The target is phosphate starvation-inducible protein PhoH, from Bacillales.

Target sequence: MKVAILDNGYSFHHRFFQMEEFAYMYDDVLQIRQLHTYDLSQYDTLIVNDRMSLLLLKRYQSYFIKFLQEGKRLVVFGEVLDNWLPGVYWENSEVNFSWWVKEHGDLPLTANNIDHPLYQYVCLSDMKWHYHGTFKVPEGAKSLVDTPDGRSIIYTDDVSYNGELVITTLDPIFHIGLGFIDQSKPFLHGMAKWLKKEVRERTS

Starting nanobody, numbered sequentially along the chain: QVQLQESGGGLVQPGGSLRLSCAASGTLIGESIMGWYRQAPGKERELVASISDTDIADYAESVEGRFTISRDNVKNTLYLQMNSLKPEDTAMYYCRDEFFFSWGQGTQVTVSS

This is the structural model for those sequences.
């Protein structure tokens, strides 16, 4: 039962993977340009890092689909454009950073499905920093954080695929790798702890 | 404040060449990840070329071997050399700074027989 995370080779990815703080999050770092050379059957969870090249994600689309079809968990941070992951419907959002300096400023997000195990490790405030897009939540999938217009910034989906999709618009690794906003660390730690502690549910 | 300005578009015959430029201010393109996107009428905007902060370039299959992305860090300018142009390359071309998700205004490329 192993966790792999993808590396695109950007400088902030490199800096992130040099940090000991998050080394517990993954067992192996896989280079996306070489994805066809790895034995993915040994992994239970594959993490698609944030800010990956859309061109490379599209090139390897069939690998992500196959991973889900094999009953495994795909964890996705970030932008889904150009249909690189079918069944996911991204919409760009307006600029929403710096809301904290505005009069009566808030990022009006709502927690949903609060009994989900992730909420043992994070709270809503750990996810209220900013986002670049939203998802339409597929029928039967479970939104964890809602936008006011009924879309989501993080949801789980174990009904559309044989495996489980865990997907968020949040980009914590970009911010951590650049050293910008440390507020993304509580969220990424909570995600990592949840993913590493949770044993994949067996079909009974 | 990131500002991006594309130029170099125009009308060209099939098989011709164009070089697009994207002049940047408010960011250092040599320390960012940059992309060229295009949008044909009635279609969604698509990424056609990207260059990483370590000068690794990636291309869409539809343009690979014909287009070359590059940059001049002294002039703070991104380029797209487009060779062997085809009618299906007709689109509005945009540059984007992938760190800030900042777009330029676009430049029109029309390939017409």
């Amino acid at each position: 039962m192993k966790v792999a995370i993808l590396d695109n080779g950007y400088s902030f990815h490199h800096r992130f993977f040099q940090m000991e703080e998050f080394a517990y999050m993954y067992d192996d770092v896989l280079q996306i340009r070489q994805l066809h050379t790895y034995d993915l059957s040994q992994y239970d969870t594959l993490i698609v890092n944030d800010r990956m090249s859309l061109l490379l994600l599209k090139r390897y689309q069939s690998y992500f689909i196959k991973f889900l079809q094999e009953g495994k968990r795909l964890v996705v941070f970030g932008e889904v454009l150009d249909n690189w992951l079918p069944g996911v419907y991204w919409e760009n959002s307006e600029v929403n950073f710096s809301w904290w300096v505005k009069e009566h400023g808030d990022l009006p997000l709502t927690a949903n499905n609060i009994d989900h195990p992730l909420y043992q490790y994070v709270c809503l405030s750990d996810m209220k920093w900013h986002y670049h897009g939203t998802f339409k939540v597929p029928e039967g999938a479970k939104s964890l954080v809602d936008t006011p217009d009924g879309r989501s910034i993080i949801y789980t989906d174990d009904v559309s695929y044989n495996g489980e999709l865990v997907i968020t618009t949040l980009d914590p690794i970009f911010h951590i790798g650049l050293g910008f906003i440390d507020q993304s660390k509580p969220f990424l730690h909570g995600m990592a702890k949840w993913l590493k502690k949770e044993v994949r549910e067996r079909t009974s | 404040q990131v500002q991006l300005q594309e130029s170099g578009g125009g009308l060209v015959q099939p098989g011709g060449s164009l070089r697009l430029s994207c002049a940047a201010s408010g960011t250092l393109i040599g320390e960012s990840i940059m992309g060229w996107y295009r949008q044909a009428p009635g279609k969604e905007r698509e990424l056609v070329a990207s260059i990483s902060d370590t000068d690794i370039a990636d291309y869409a299959e539809s343009v690979e071997g014909r287009f070359t992305i590059s940059r001049d860090n002294v002039k703070n300018t991104l380029y797209l050399q487009m060779n062997s142009l085809k009618p299906e390359d007709t689109a509005m071309y945009y540059c984007r700074d992938e760190f800030f998700f900042s777009w330029g205004q676009g430049t029109q490329v029309t390939v017409s027989s």

All structures were modelled, and each verdict of stronger, weaker or unchanged binding came from computation rather than measurement.

The first mutant, F101L in CDR3, was a better predicted binder than the starting nanobody. Leucine rested against the target's R51 and H132 just as phenylalanine had, so this site did not seem to need an aromatic ring. The only new contact brought framework residue E44 near the target's D82, a pairing of two negative charges that does not explain the gain. F101L was carried forward.

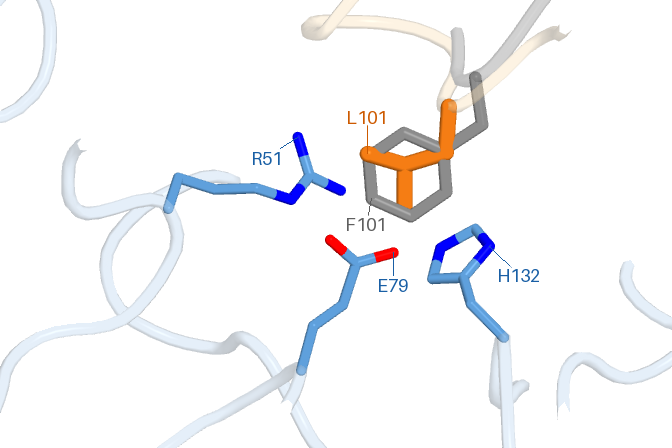
F101L beside the target's R51, E79 and H132, with the old side chain in gray, the new one in orange and target residues in blue. Here and below, any dashes link polar atoms that lie close in one sampled model; a bond that most other predictions lack is treated as absent in the text.

D53H/F99Y, in CDR2 and CDR3, was predicted to weaken binding greatly relative to the best design so far. The binder's D53 had formed a hydrogen bond with the target's S11, whereas histidine merely leaned on it, and the binder's S52 lost contact with the target's Y10. Tyrosine at 99 kept the phenylalanine's contacts with the target's F12 and F174 and its backbone hydrogen bond to R51, and also reached L178. This mutant alone could not show which swap was responsible.

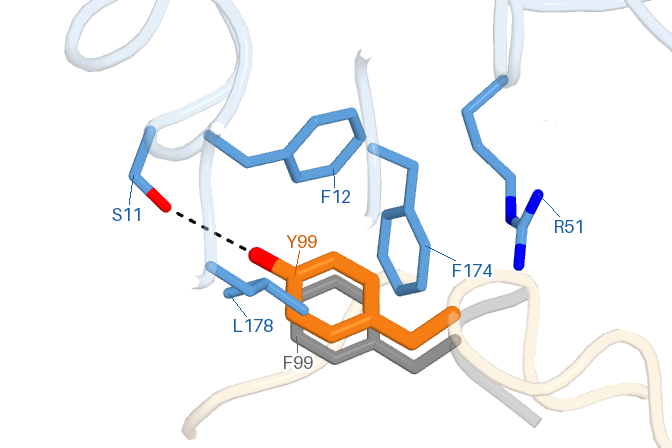
F99Y with the target's S11, F12, R51, F174 and L178.

On its own, D53H also gave a far poorer predicted binder. Histidine lay against the target's Y10 and S11, but the hydrogen bond to S11 was again missing, as was the contact between the binder's S52 and the target's Y10. This swap was therefore enough to cause a large loss. A compact carboxylate probably suits the serine better than a bulky ring that disturbs its neighbour.

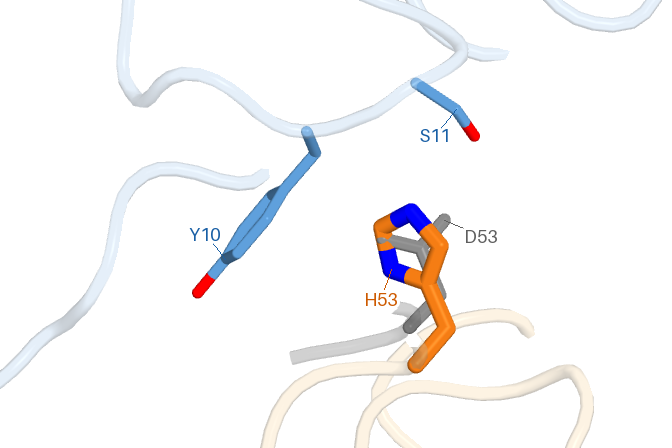
D53H beside the target's Y10 and S11.

The CDR1 swap I33V was predicted to strengthen binding, and it joined F101L in the best design so far. Isoleucine had touched both Y10 and F12 of the target, while valine, one carbon smaller, reached only Y10. The contacts do not account for the improvement, but a small branched side chain evidently sufficed beside these rings.

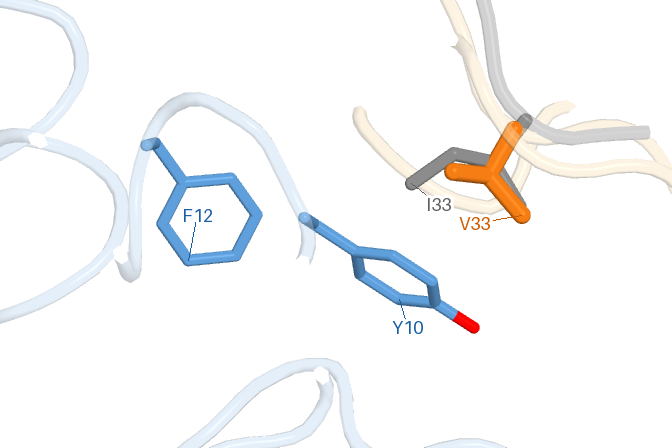
I33V beside the target's Y10 and F12.

Predicted binding fell sharply with R96Y/L101H, both in CDR3. The binder's R96 had formed a salt bridge with the target's E79, and tyrosine found no lasting partner. Histidine at 101 hydrogen-bonded to E79 and stayed against H132, but gave up the leucine's contact with R51. Elsewhere, the binder's T54 and D58 gained contacts, while its E44 and E46 moved away from the target's D82. Losing the charge pair is a plausible cause, though neither swap was tested alone.

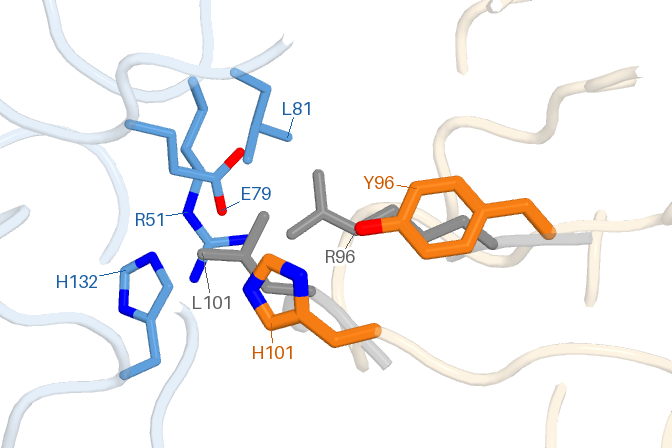
R96Y/L101H with the target's R51, E79, L81 and H132.

D58S/L101F was a much poorer predicted binder, and the complex could not be modelled reliably. The first swap removed the CDR2 aspartate that paired with the target's R33, and the second restored phenylalanine beside the target's R51, E79 and H132. Since the starting nanobody had accommodated F101, suspicion falls mainly on the loss of the salt bridge, which a short, neutral serine cannot form.

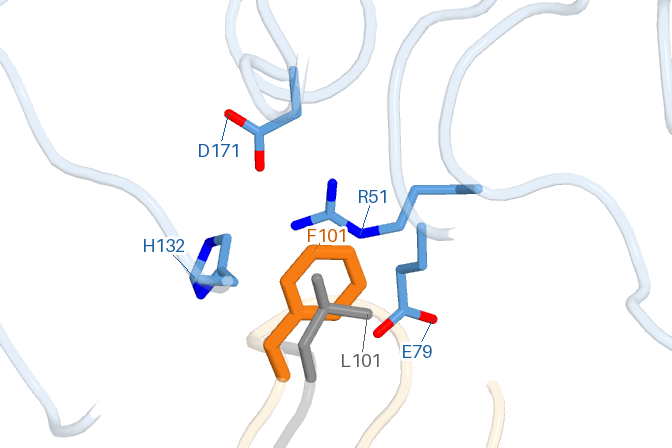
L101F with the target's R51, E79, H132 and D171.

With I29V, predicted binding stayed about the same. Neither isoleucine nor valine at this CDR1 position made lasting contact with the target, so trimming the side chain had little to act on. The swap was not kept.

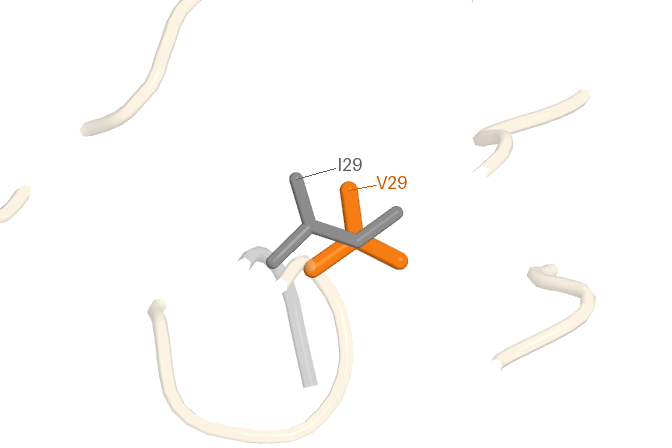
I29V, with no target residue close enough to be drawn.

The CDR3 mutant F99R/F100R was predicted to bind far more weakly, and no dependable model of its complex emerged. The binder's F99 had sat against the target's F12 and F174, with a backbone hydrogen bond to R51, while F100 had only grazed H132. Two arginines probably made a poor match for a largely nonpolar patch bordered by the positive charge of R51.

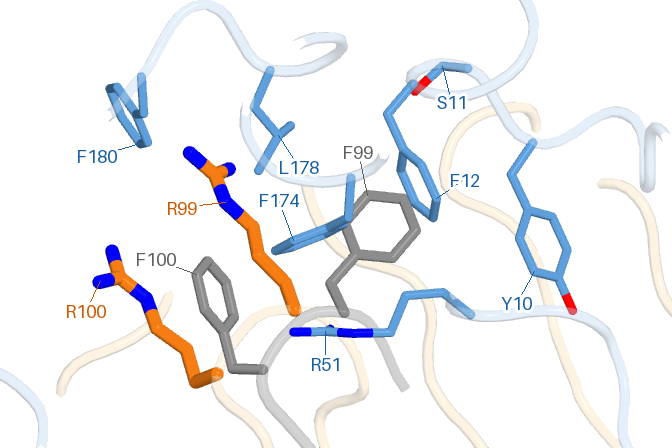
F99R/F100R with the target's Y10, S11, F12, R51, F174, L178 and F180.

I56G/E98K likewise weakened predicted binding by a wide margin. In CDR2, glycine lost the isoleucine's faint contact with the target's R33. In CDR3, lysine kept the backbone hydrogen bond to the target's R51, lay against Y10 and R51, and hydrogen-bonded to the backbone of M52. It also ended the like-charge pairing of E98 with the target's E79, and the binder's F99 gained contact with L178. Added contacts thus did not guarantee a better design. A positive charge beside R51 or a looser CDR2 may have outweighed them.

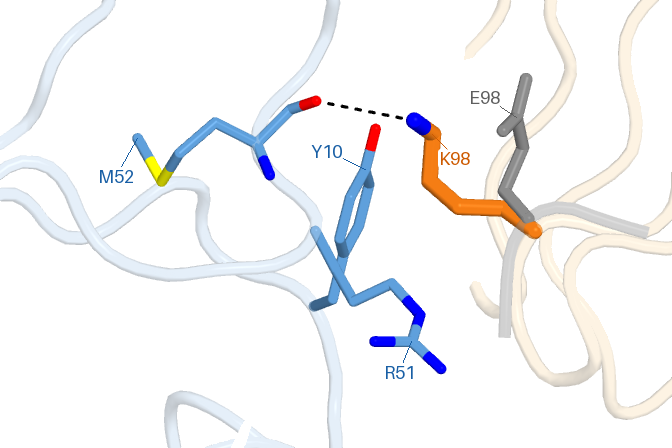
E98K beside the target's Y10, R51 and M52.

F99M/F100W produced a better predicted binder and became the best design so far. Methionine preserved the contacts with the target's F12 and F174 and the backbone hydrogen bond to R51, and it extended to L178. Where F100 had only brushed the target's H132, tryptophan settled against F174, L178 and F180. Fuller coverage of this hydrophobic surface probably helped, although this comparison could not divide the credit between the swaps.

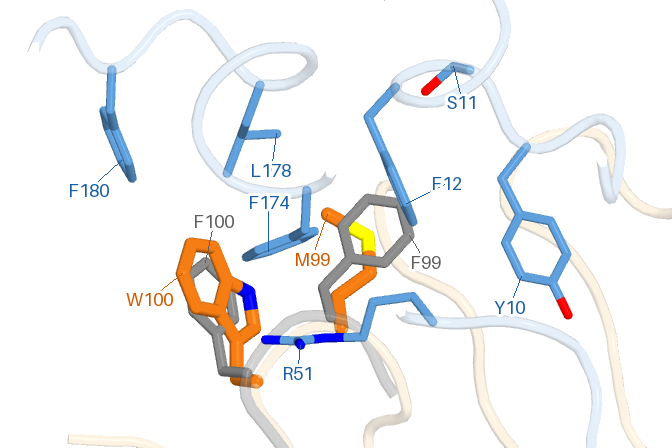
F99M/F100W with the target's Y10, S11, F12, R51, F174, L178 and F180.

L28I/M99F left predicted binding essentially unchanged and was not adopted. Position 28, in CDR1, had no lasting target contact with either side chain. Phenylalanine at 99 let go of the target's L178 but held on to F12, F174 and the backbone hydrogen bond to R51. With W100 present, either hydrophobic residue appeared to serve at 99.

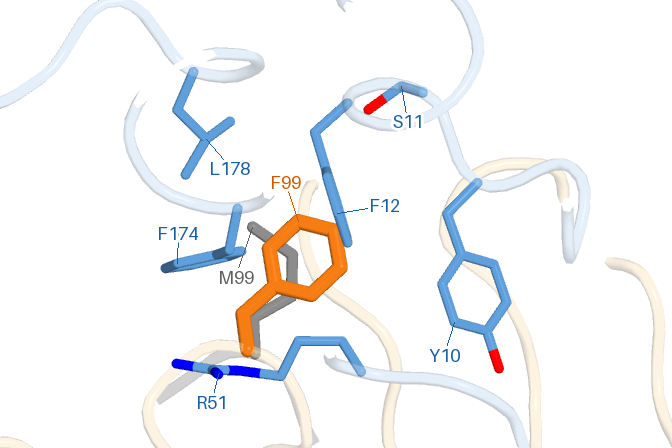
M99F with the target's Y10, S11, F12, R51, F174 and L178.

A much poorer predicted binder resulted from S50Y/D53I in CDR2, and its placement on the target was uncertain. The binder's S50 had only skimmed the target's L55, and tyrosine may have been too large for the space. D53 had hydrogen-bonded to both the side chain and the backbone of the target's S11, which an isoleucine side chain cannot do. That loss fits the result of D53H, but either swap could have contributed.

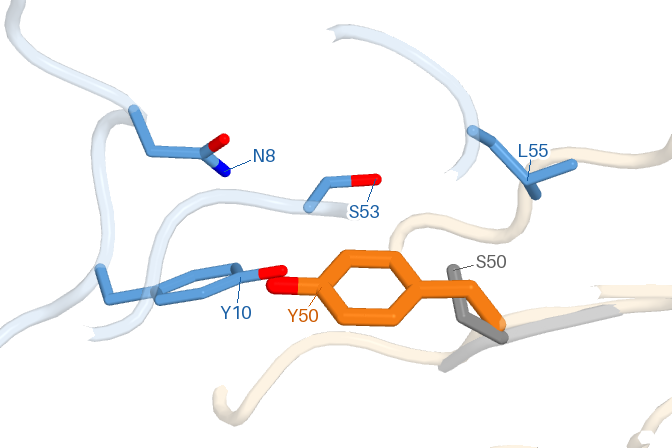
S50Y, laid onto the earlier design's pose, with the target's N8, Y10, S53 and L55.

L28I alone made no appreciable difference to predicted binding and was set aside. Once more, neither side chain engaged the target. This suggests that M99F had also been close to neutral, and so points indirectly to tryptophan as the main source of the gain from F99M/F100W.

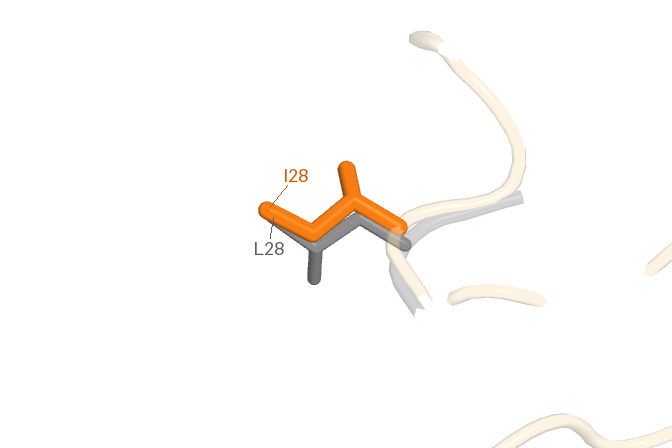
L28I, with no target residue near enough to be shown.

V33I/I56R was predicted to strengthen binding, and both swaps were carried forward. Isoleucine at 33 regained the target's F12 alongside Y10. At 56, arginine lay against the target's R33, which isoleucine had scarcely reached. Although both arginines are positive, their flat guanidinium groups can stack, and the binder's D58 may have offset the repulsion. The earlier preference for valine at 33 hints that R56 supplied the gain, but the surrounding design had changed and I56R was not tested alone.

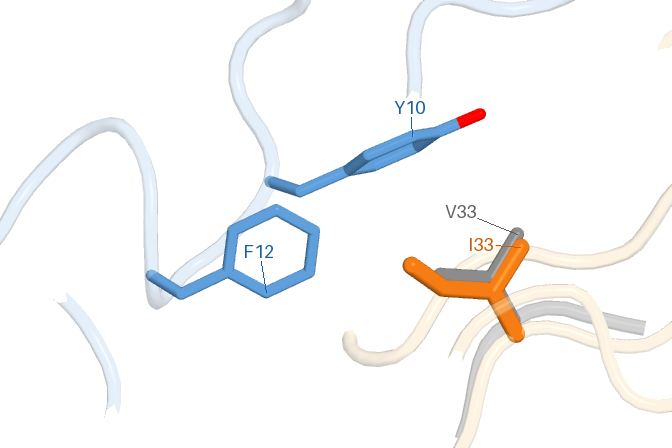
V33I beside the target's Y10 and F12.

I33F made the nanobody a far poorer predicted binder. Phenylalanine touched the target's Y10 and F12, as isoleucine had, but the binder's M99 lost its own contact with F12. The larger ring probably crowded a spot shared by CDR1 and CDR3, where both valine and isoleucine had fitted.

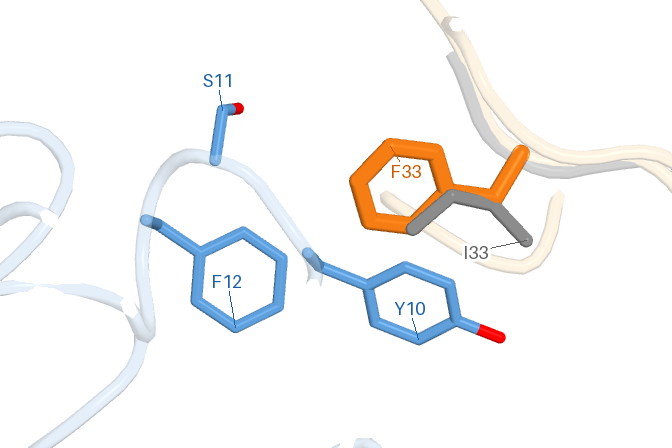
I33F beside the target's Y10, S11 and F12.

The mutant S52N/E98D was predicted to weaken binding. Asparagine in CDR2 stayed against the target's Y10, as serine had. Aspartate at 98 no longer sat near the target's E79, but it lost the backbone hydrogen bond to R51 and hardly touched that residue. The binder's E44 gained a hydrogen bond to the backbone of the target's N83. A loosened hold on R51 may explain the decline, although the two swaps were not separated.

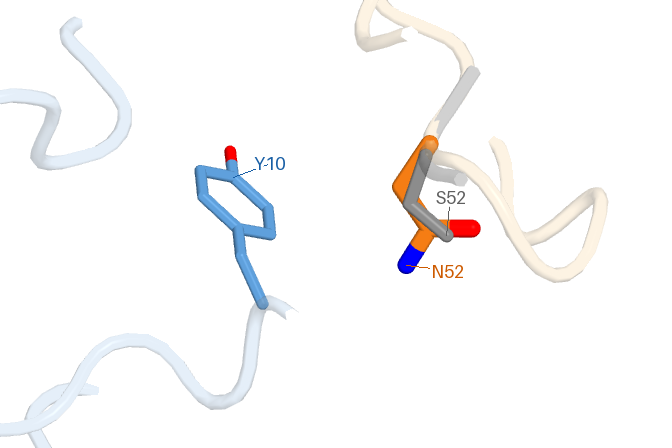
S52N beside the target's Y10.

R96F/L101I was predicted to weaken binding severely, and it yielded no trustworthy model of the complex. Phenylalanine could not replace the arginine's salt bridge with the target's E79, and isoleucine changed the shape of the side chain that had rested on R51 and H132. Both mutants that put an aromatic ring at 96 fared badly, which suggests that the charge matters, though both also altered 101.

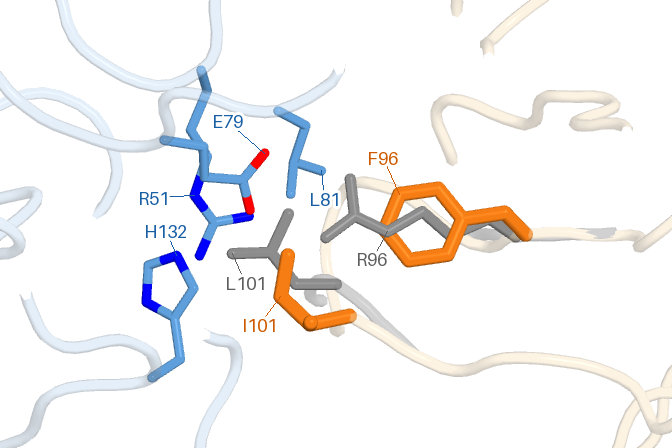
R96F/L101I with the target's R51, E79, L81 and H132.

The best design overall carried I56R, F99M, F100W and F101L, with position 33 back at its original isoleucine. It was a far better predicted binder than the starting nanobody, and its interface was modelled with confidence.

Final sequence: QVQLQESGGGLVQPGGSLRLSCAASGTLIGESIMGWYRQAPGKERELVASISDTDRADYAESVEGRFTISRDNVKNTLYLQMNSLKPEDTAMYYCRDEMWLSWGQGTQVTVSS

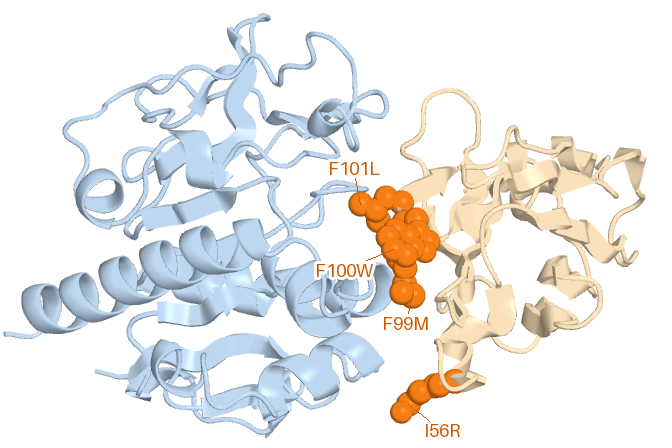
The final complex, with the target in pale blue, the binder in pale orange and side chains that differ from the start as orange spheres.

For this target, the predictions favor hydrophobic CDR3 side chains over F12, F174, L178 and F180, with methionine or phenylalanine at binder position 99 and tryptophan at 100. Leucine was preferred to phenylalanine at 101, against the target's R51 and H132. Position 33 did best with valine or isoleucine beside the target's Y10, while the framework's Y37 and L47 covered the target's L54, with L47 also reaching L55.

Around this packing, the predictions favor keeping the polar partners. The binder's D53, which hydrogen-bonded to the target's S11, has the most direct support. Evidence from double mutants also favors R96 opposite the target's E79, D58 opposite its R33, and E98 with its backbone hydrogen bond to R51. Arginine at 56 was accommodated against the target's R33 despite the shared charge.

The models argue against phenylalanine at 33, histidine at 53, paired arginines at 99 and 100 and, less directly, breaking either salt bridge. Conservative swaps at 28 and 29, away from the target, offered no predicted benefit.